Designing an antibody Fv against a Methanothrix TPR domain protein

This site asks a binder to handle charged side chains and exposed hydrocarbon side by side. Arginines and carboxylates lie among aromatic and aliphatic residues on helices and their connecting loops, and covering a charge costs hydration unless a partner replaces the water. The target is a TPR domain protein from Methanothrix sp., a putative component of a TonB system. All structures and binding outcomes here are computed, not measured.

Target sequence: MKKYKESHACLDEALRINPRHVSCWTIKGWAFNCQNKHKDALVYLDRAIELDPHYVDAWYQKHLALNDLNRKAEADVALAKARELGFKG

Starting Fv: VH: QVQLQQSGGGLVQPGGSMKIFCAASGFNFKISFMDWVRQSPEKGLEWVAEIRSKLLDYETYYAESVKGRFTITRDDSKSRMSLQMNSLRAEDTGIYYCSGEHFGESYWGQGTTVTVSS VL: DIQLTQTPLSLPVSLGDQASISCRSSQSLVDSDGNSFLHWYLQKPGQSPKLLIYKVSYRASGVPDRFSGSGSGTDFTLKISSVEAEDLGVYFCSQTNNRITFGGGTKLEIK

Backbone model:
């Protein structure tokens, strides 16, 4: 069983301690993608990108969310950015 | 284009109150954390307060020197942040800047002078 | 709180000189992702601070190539390869790894 509610609670606590921890924002976005809550994922991934626009994983997760929302042009831009920053996929 | 436009400020007596404002444009204000930083000759640049976004329940944080006297608030529908300053002291005199982050870069308002003097 | 100590406090130069300003942090600024949120600002007289460098070495939009940042851990440096008159003012380092703190400033001024 996936315990997303408990995972989000742990991540929220970590973010209260360090609200500029880019990987924690990205992991929240990833968790929302796994839950098929792609609009929620984008909000957290955009926060990660506002903190660090060079964080590869945030762009890749954004690509996945946008692709699942059928926002293909925007998804392609996010993937291109991830690849520019070193994503190998 | 990111812009932070400040208003308010001026002269106030010790023990008095004042509210200053910061209007934001050109970035996603709703997900941004917003800060107040002040500057004085005696202490240089000094962080004052932060208000987090809805993503962290609008939580607020204050420097010890202002805790209990200052209140930071925001209105996401107006893209505006405010600082209510009560029980003002001479050491609160300075230039107050609002700041925010967009795409890795920080942006600052033009500054608002607050003078606490008899 | 993370304390930032800048040296020198005053740096007199001739135009065209190289300038180097140091910022030392009381704690390591490396997070679990390997990132340091150490930034540099220039404040010209009568103006608000303007961002020059973010995350140690990234130049902010519109900042000329003569500005560069380097460093890691607790020791960080801003370099100006050839000082121009528009570069005069007070330079601050700042960190956003834990809250926000600022260095005391370095005044870049003509000899």
């Amino acid at each position: 069983m996936k315990k997303y509610k408990e995972s989000h609670a742990c991540l929220d606590e970590a973010l209260r301690i360090n609200p500029r921890h880019v990987s924690c924002w990205t992991i929240k976005g990833w968790a929302f993608n796994c839950q098929n809550k792609h609009k929620d994922a984008l909000v957290y991934l955009d926060r990660a990108i506002e903190l660090d626009p060079h964080y590869v994983d945030a762009w890749y997760q954004k690509h996945l969310a946008l692709n699942d929302l059928n926002r293909k042009a925007e998804a392609d831009v996010a993937l291109a950015k991830a690849r520019e920053l070193g994503f190998k996929g | 284009q990111v812009q932070l436009q400040q208003s308010g400020g001026g002269l106030v007596q010790p023990g008095g109150s004042m509210k200053i404002f910061c209007a934001a444009s050109g970035f996603n204000f709703k997900i941004s954390f917003m800060d107040w930083v002040r500057q004085s000759p005696e202490k240089g640049l000094e962080w004052v307060a932060e208000i987090r976004s809805k993503l962290l329940d609008y939580e607020t944080y204050y420097a010890e020197s202002v805790k209990g006297r200052f209140t930071i608030t925001r209105d996401d529908s107006k893209s505006r942040m405010s600082l209510q300053m009560n029980s003002l002291r001479a050491e609160d005199t300075g230039i107050y800047y609002c700041s925010g982050e967009h795409f890795g870069e920080s942006y600052w308002g033009q500054g608002t002078t607050v003078t606490v003097s008899s | 709180d993370i304390q930032l100590t800048q040296t020198p406090l005053s740096l007199p130069v001739s135009l065209g000189d190289q300038a180097s300003i140091s910022c030392r942090s009381s704690q390591s600024l490396v997070d679990s992702d390997g990132n340091s949120f150490l930034h540099w600002y220039l404040q010209k007289p009568g103006q608000s601070p303007k961002l020059l460098i973010y995350k140690v070495s990234y130049r902010a939009s519109g900042v000329p190539d003569r500005f560069s940042g380097s460093g890691s851990g607790t020791d960080f440096t801003l370099k100006i390869s050839s000082v121009e008159a528009e570069d005069l003012g007070v330079y601050f380092c700042s960190q956003t790894n834990n809250r926000i703190t600022f260095g005391g400033g370095t005044k870049l001024e003509i000899k």

HC and LC mark the binder's heavy and light chains, numbered sequentially along each chain rather than by an antibody scheme. Each trial is compared with the working design, the best one so far.

1. HC I31N gives a far poorer predicted binder and is dropped. In CDR-H1, the isoleucine rests against target D46 and R47. With asparagine, the complex cannot be placed reliably. A polar amide may be a poor substitute for hydrocarbon against the nonpolar stems of those charged side chains.

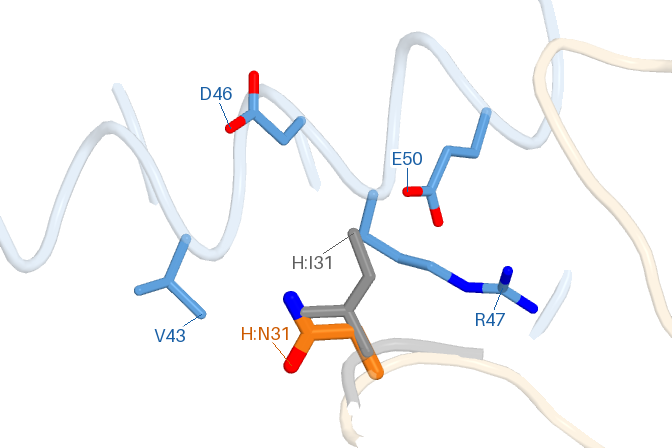
HC I31N near target V43, D46, R47 and E50, with the old side chain gray, the new one orange and target residues blue. In every panel, a dashed line is a polar contact in that particular model; the text follows the consensus of the predictions, so the two can differ.

2. With HC G104Y, the Fv is expected to be a weaker binder, so glycine stays. This CDR-H3 glycine forms a backbone-to-backbone hydrogen bond with target E50. Tyrosine trades that for contact with target P53, and neighboring HC H102 and F103 lose their hydrogen bonds to target E50 too. The large ring probably displaces the loop, and a new salt bridge from HC E101 to target R47 does not compensate.

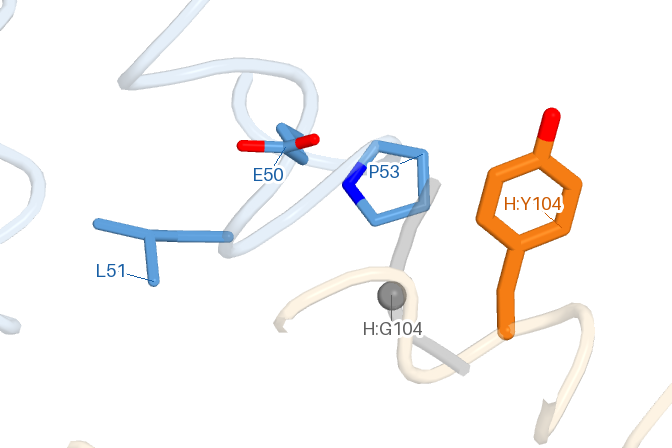
HC G104Y beside target E50, L51 and P53.

3. HC I31T is a much poorer predicted binder and is discarded. No dependable binding geometry emerges. Threonine keeps isoleucine's beta branch but is smaller and more polar, so branching alone seems insufficient against target D46 and R47.

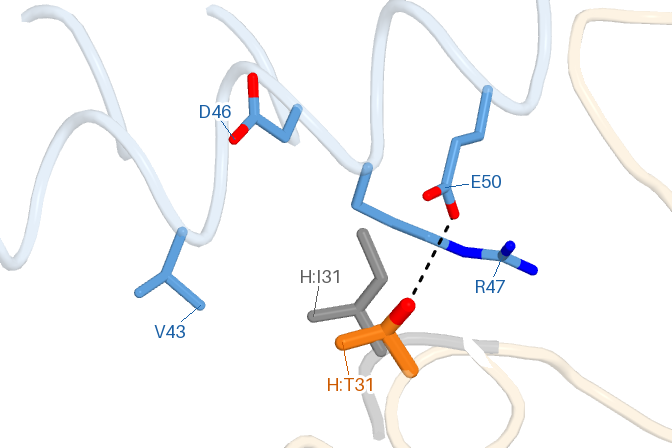
HC I31T with target V43, D46, R47 and E50.

4. HC E50Y + HC L56R + LC K55R + LC T96D is expected to be a far weaker binder, and none of it is kept. In the working design, HC E50 pairs with target R20, LC T96 lies against that arginine, HC L56 covers target L15 and W25, and LC K55 pairs with target D52. The variant has no trustworthy pose. Removing a counter-charge and putting arginine on a hydrophobic patch are plausible costs, but neither is isolated.

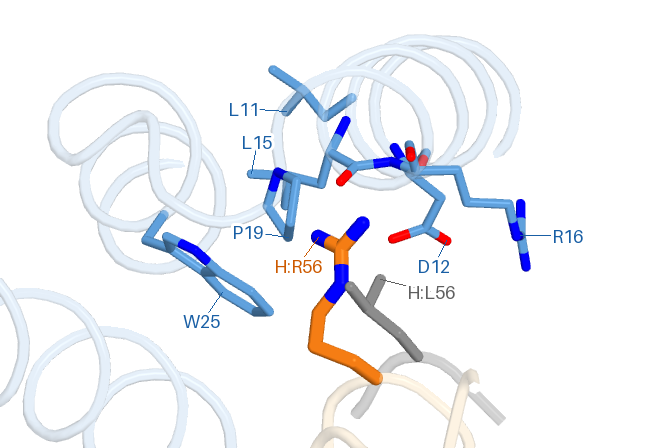
HC L56R, laid onto the earlier design's pose, near target L15, R16, P19 and W25.

5. LC Y54L makes a far poorer predicted binder, so tyrosine remains. This framework residue only grazes target H54, yet replacing it leaves the docking uncertain. So light a contact does not explain the loss; the ring may support nearby loops.

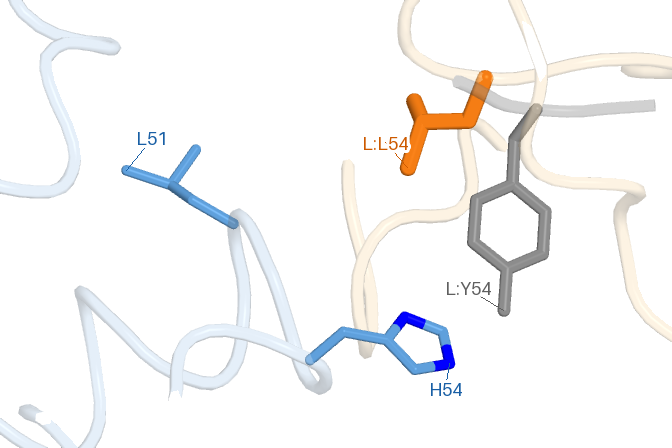
LC Y54L near target L51 and H54.

6. HC F103L is expected to be a stronger binder and becomes the working design. In CDR-H3, phenylalanine touches target I49, P53 and W59. Leucine keeps the proline contact and adds a backbone-to-backbone hydrogen bond with target E50, although it no longer reaches the tryptophan and HC I31 loses contact with target R47. The smaller side chain may let the loop's main chain settle better.

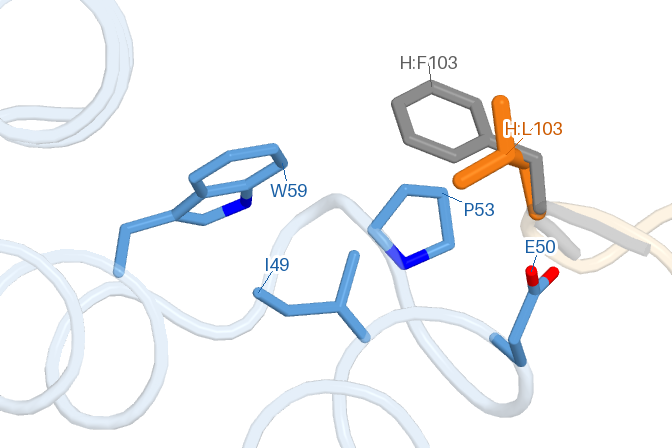
HC F103L among target I49, E50, P53 and W59.

7. LC Y58S yields a poorer predicted binder and is set aside. The CDR-L2 tyrosine leans on target H54, whereas serine makes no lasting contact. HC I31 regains target R47, but apparently this does not repay the lost ring packing.

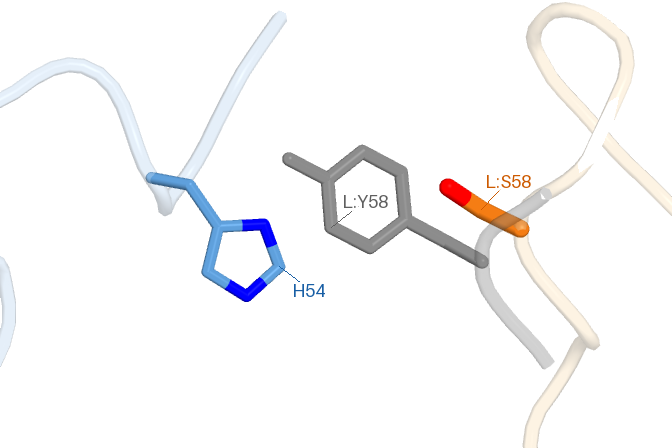
LC Y58S beside target H54.

8. HC F33N is a better predicted binder and is carried forward. The CDR-H1 phenylalanine sits against target P19 and R47, which asparagine only brushes. Meanwhile, HC I31 recovers its contact with target R47. Removing a bulky ring may give that arginine room to lie more favorably, so less contact at one position need not mean a worse interface.

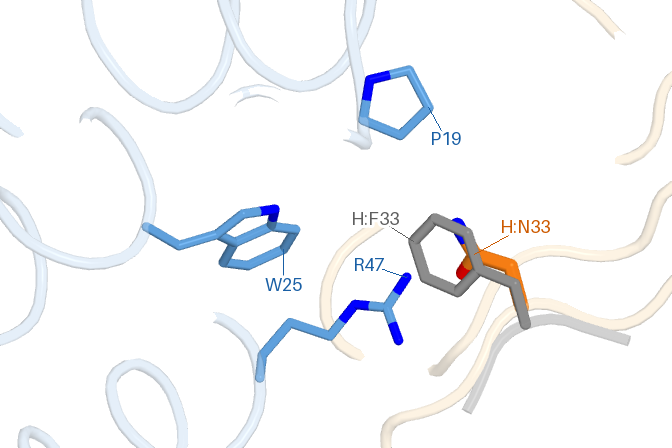
HC F33N with target P19, W25 and R47.

9. After HC L103Y, the Fv is expected to be a weaker binder, and leucine is retained. In this comparison both residues touch target I49 and P53 and hydrogen-bond to target E50, and tyrosine also presses against that glutamate. The contacts do not account for the decline, though leucine has now outperformed both aromatic residues here.

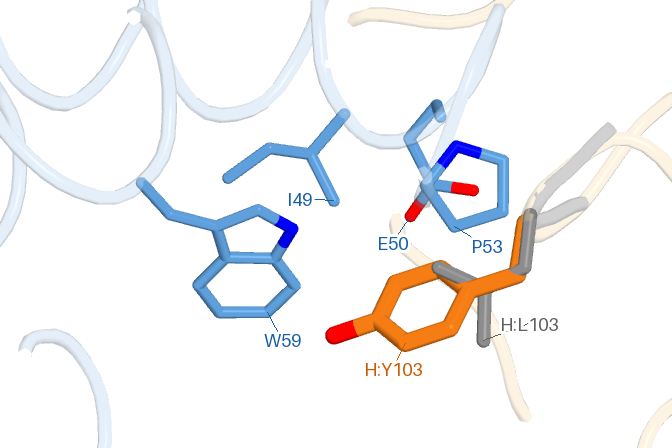
HC L103Y among target I49, E50, P53 and W59.

10. HC L55Q leaves predicted binding about the same, so the working design is unchanged. In CDR-H2, leucine contacts target W25, V43, Y44 and R47, and glutamine keeps all but the arginine. Its methylenes presumably supply enough of the same packing.

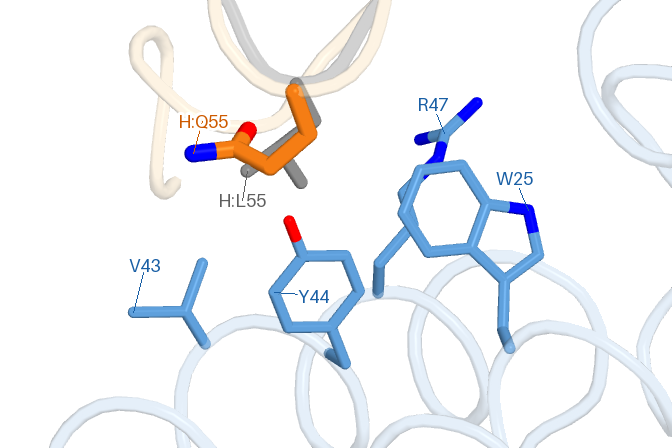
HC L55Q against target W25, V43, Y44 and R47.

11. HC I31E + LC D33Y + LC F37W + LC K55A is a far poorer predicted binder and is rejected. The original residues provide packing on target D46 and R47 (HC I31), hydrogen bonds to target H21 and S23 (LC D33), cover for target R20 (LC F37) and a salt bridge to target D52 (LC K55). The variant's placement is unresolved. No single mutation can be blamed, although the result fits the earlier polar replacements of HC I31.

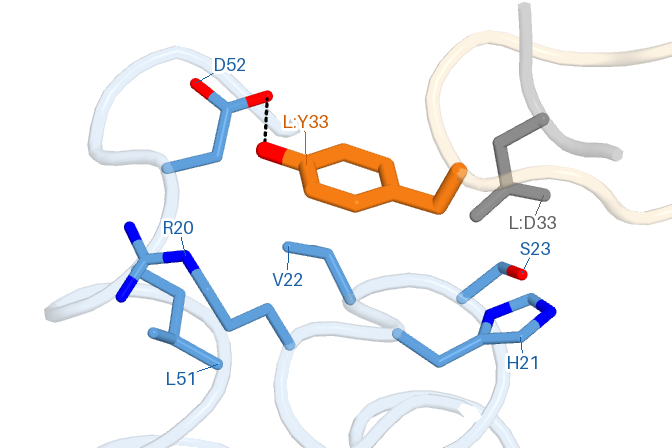
LC D33Y near target R20, H21, V22 and S23.

12. HC N33F + HC R52L + HC L103R + LC S32F is expected to be a much weaker binder and is not adopted. HC L52 cannot make arginine's hydrogen bond to the target R16 backbone. HC R103 gains a salt bridge with target E50 but brings positive charge close to target K62. HC F33 restores a ring against target P19 and R47, and LC F32 packs against target H21 instead of hydrogen-bonding to it. New salt bridges to target R20 and R47 do not rescue the combination, and the individual effects cannot be separated.

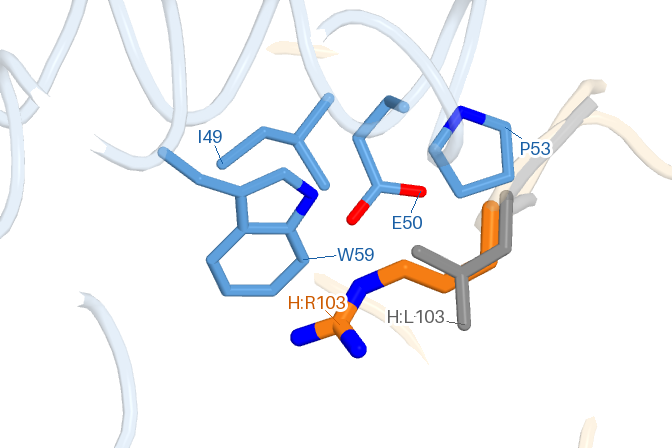
HC L103R among target I49, E50, P53 and W59.

13. HC L55Q + HC G104A + LC S32F + LC N98H gives a better predicted binder, and all four mutations enter the working design. HC Q55 again covers target W25, V43 and Y44. HC A104 preserves the backbone bond to target E50 that tyrosine lost, and HC L103 now also rests on that glutamate. In CDR-L1, LC F32 exchanges a hydrogen bond for packing on target H21. LC position 98 has no persistent target contact before or after, and HC E59 loses its salt bridge to target R16. This trial alone cannot assign the credit.

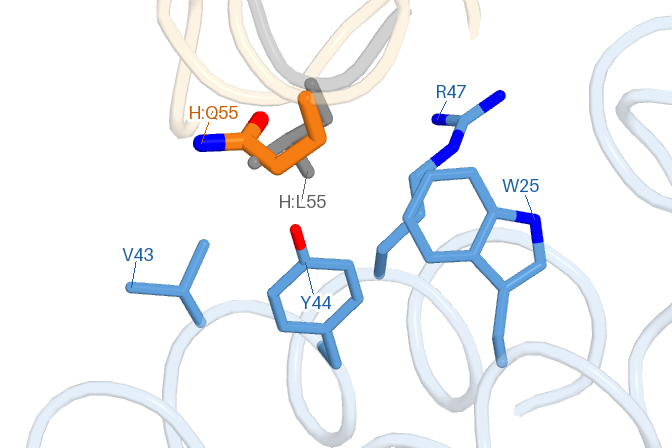
HC L55Q with target W25, V43, Y44 and R47.

14. HC S32V is expected to be a far weaker binder, so serine stays. Either residue makes only glancing contact with the target near R47. The larger changes are in CDR-H3, where HC H102 and L103 each lose a hydrogen bond to target E50, and HC L103 leaves target I49 for L51. A branched side chain in CDR-H1 may push the adjacent loop out of position.

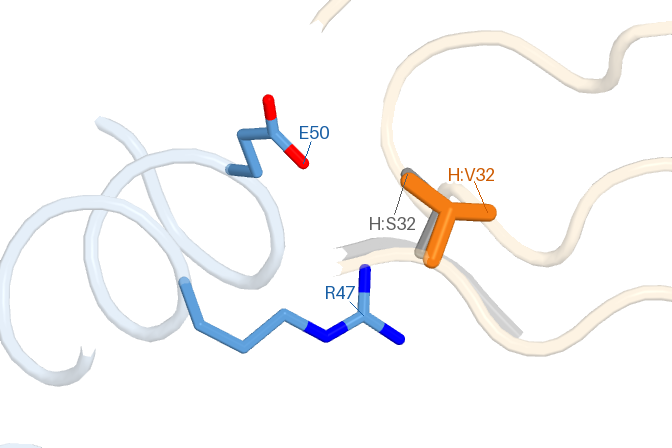
HC S32V near target R47 and E50.

15. HC N28G + HC L56V + LC F32M + LC D33E produces a much poorer predicted binder and is dropped. Beforehand, HC N28 skims target E50, HC L56 covers target L15 and W25, LC F32 lies on target H21, and LC D33 hydrogen-bonds to target H21, V22 and S23. No reliable complex is obtained afterward. Even conservative swaps change reach and shape, but the responsible mutation is unknown.

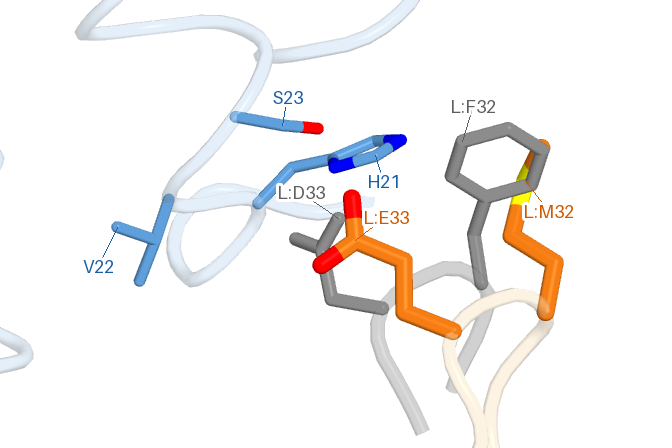
LC D33E + LC F32M, laid onto the earlier design's pose, beside target H21, V22 and S23.

16. With HC Q55L, the Fv is an about equally good predicted binder, and glutamine is kept. Leucine restores contact with target R47 while retaining W25, V43 and Y44. As in trial 10, that extra contact seems to matter little.

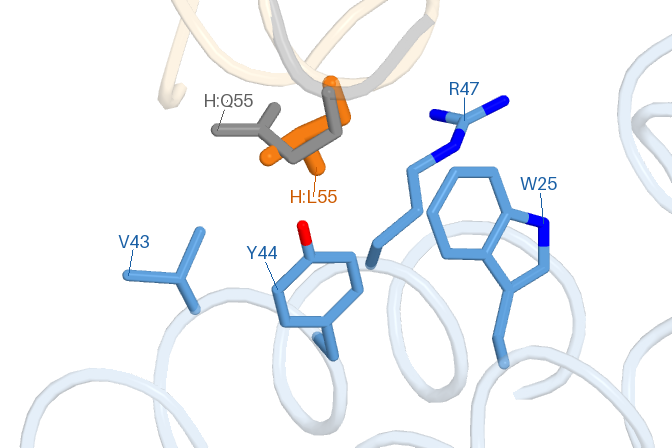
HC Q55L against target W25, V43, Y44 and R47.

17. LC F32S is expected to be a far weaker binder, so phenylalanine remains. Serine recovers its hydrogen bond to target H21, and LC D31 gains one to target N18, but the ring packing goes and HC L103 no longer packs against target I49 and E50. This single reversion shows that the working design depends on LC F32 in the predictions, perhaps because the ring steadies the whole Fv's orientation.

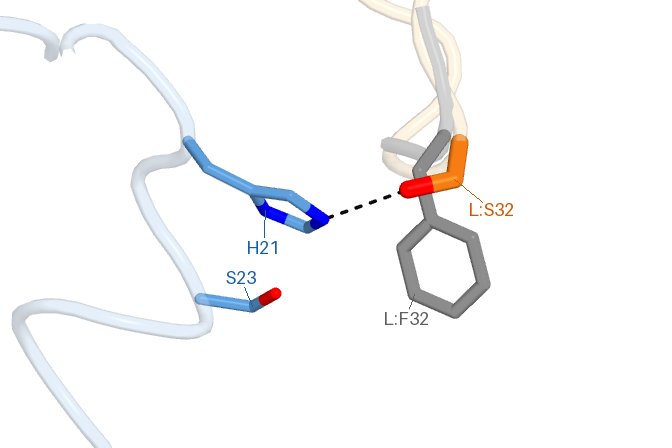
LC F32S beside target H21 and S23.

18. HC S32T + HC E59Q + HC L103M + LC D33M is a far poorer predicted binder and is discarded. The set adds a beta branch at HC position 32, neutralizes HC E59 beside target R16, replaces the leucine on target I49 and P53, and removes the carboxylate that bonds to target H21 through S23. Any of these could contribute, and the modelled pose is too uncertain to tell which.

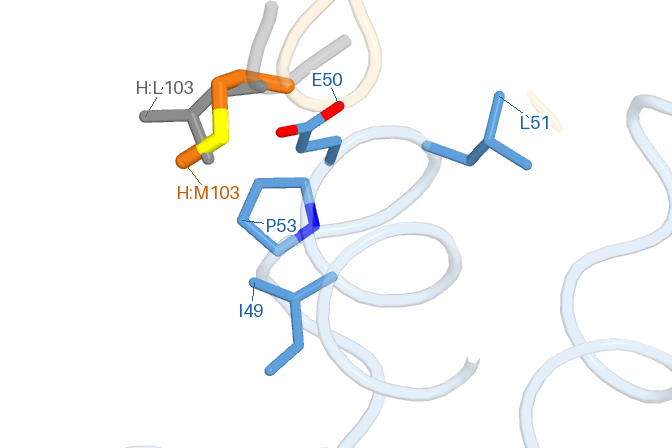
HC L103M among target I49, E50, L51 and P53.

The best design overall comes from trial 13 and is expected to be a far stronger binder than the start. It carries HC F33N + HC L55Q + HC F103L + HC G104A + LC S32F + LC N98H.

Final Fv: VH: QVQLQQSGGGLVQPGGSMKIFCAASGFNFKISNMDWVRQSPEKGLEWVAEIRSKQLDYETYYAESVKGRFTITRDDSKSRMSLQMNSLRAEDTGIYYCSGEHLAESYWGQGTTVTVSS VL: DIQLTQTPLSLPVSLGDQASISCRSSQSLVDFDGNSFLHWYLQKPGQSPKLLIYKVSYRASGVPDRFSGSGSGTDFTLKISSVEAEDLGVYFCSQTNHRITFGGGTKLEIK

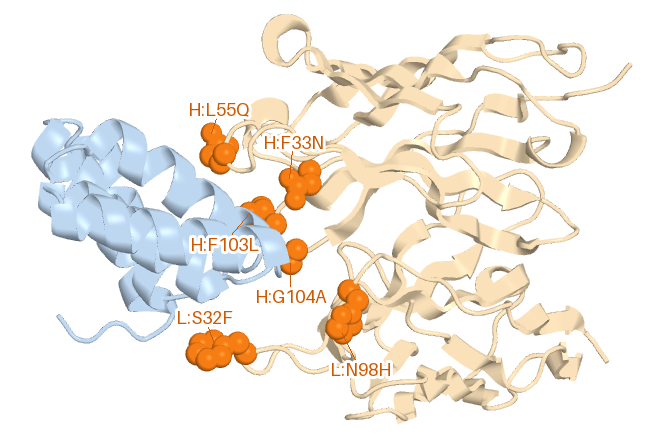
The final complex, with the target pale blue, the binder pale orange and side chains that differ from the start shown as orange spheres.

Against this target, the predictions favor a CDR-H3 that hydrogen-bonds to target E50 through HC H102 and the main chain of HC positions 103 and 104. Leucine does better than an aromatic at HC 103, and glycine or alanine fits at HC 104. In CDR-H1, they favor isoleucine at HC 31 against target D46 and R47, serine at HC 32, and asparagine over phenylalanine at HC 33. Around target W25, HC L56 supplies hydrophobic cover, while HC 55 accepts leucine or glutamine.

On the light chain, the predictions favor rings: LC F32 on target H21, and LC Y54 and Y58 near target H54. The best model also keeps LC D33 bonded to target H21 through S23, LC K55 paired with target D52, HC E101 paired with target R20, and HC R52 on the target R16 backbone, although none of these was changed alone. The changes to avoid, as modelled, are polar residues at HC 31, added bulk at HC 32, a large ring at HC 104, and removal of those light-chain aromatics.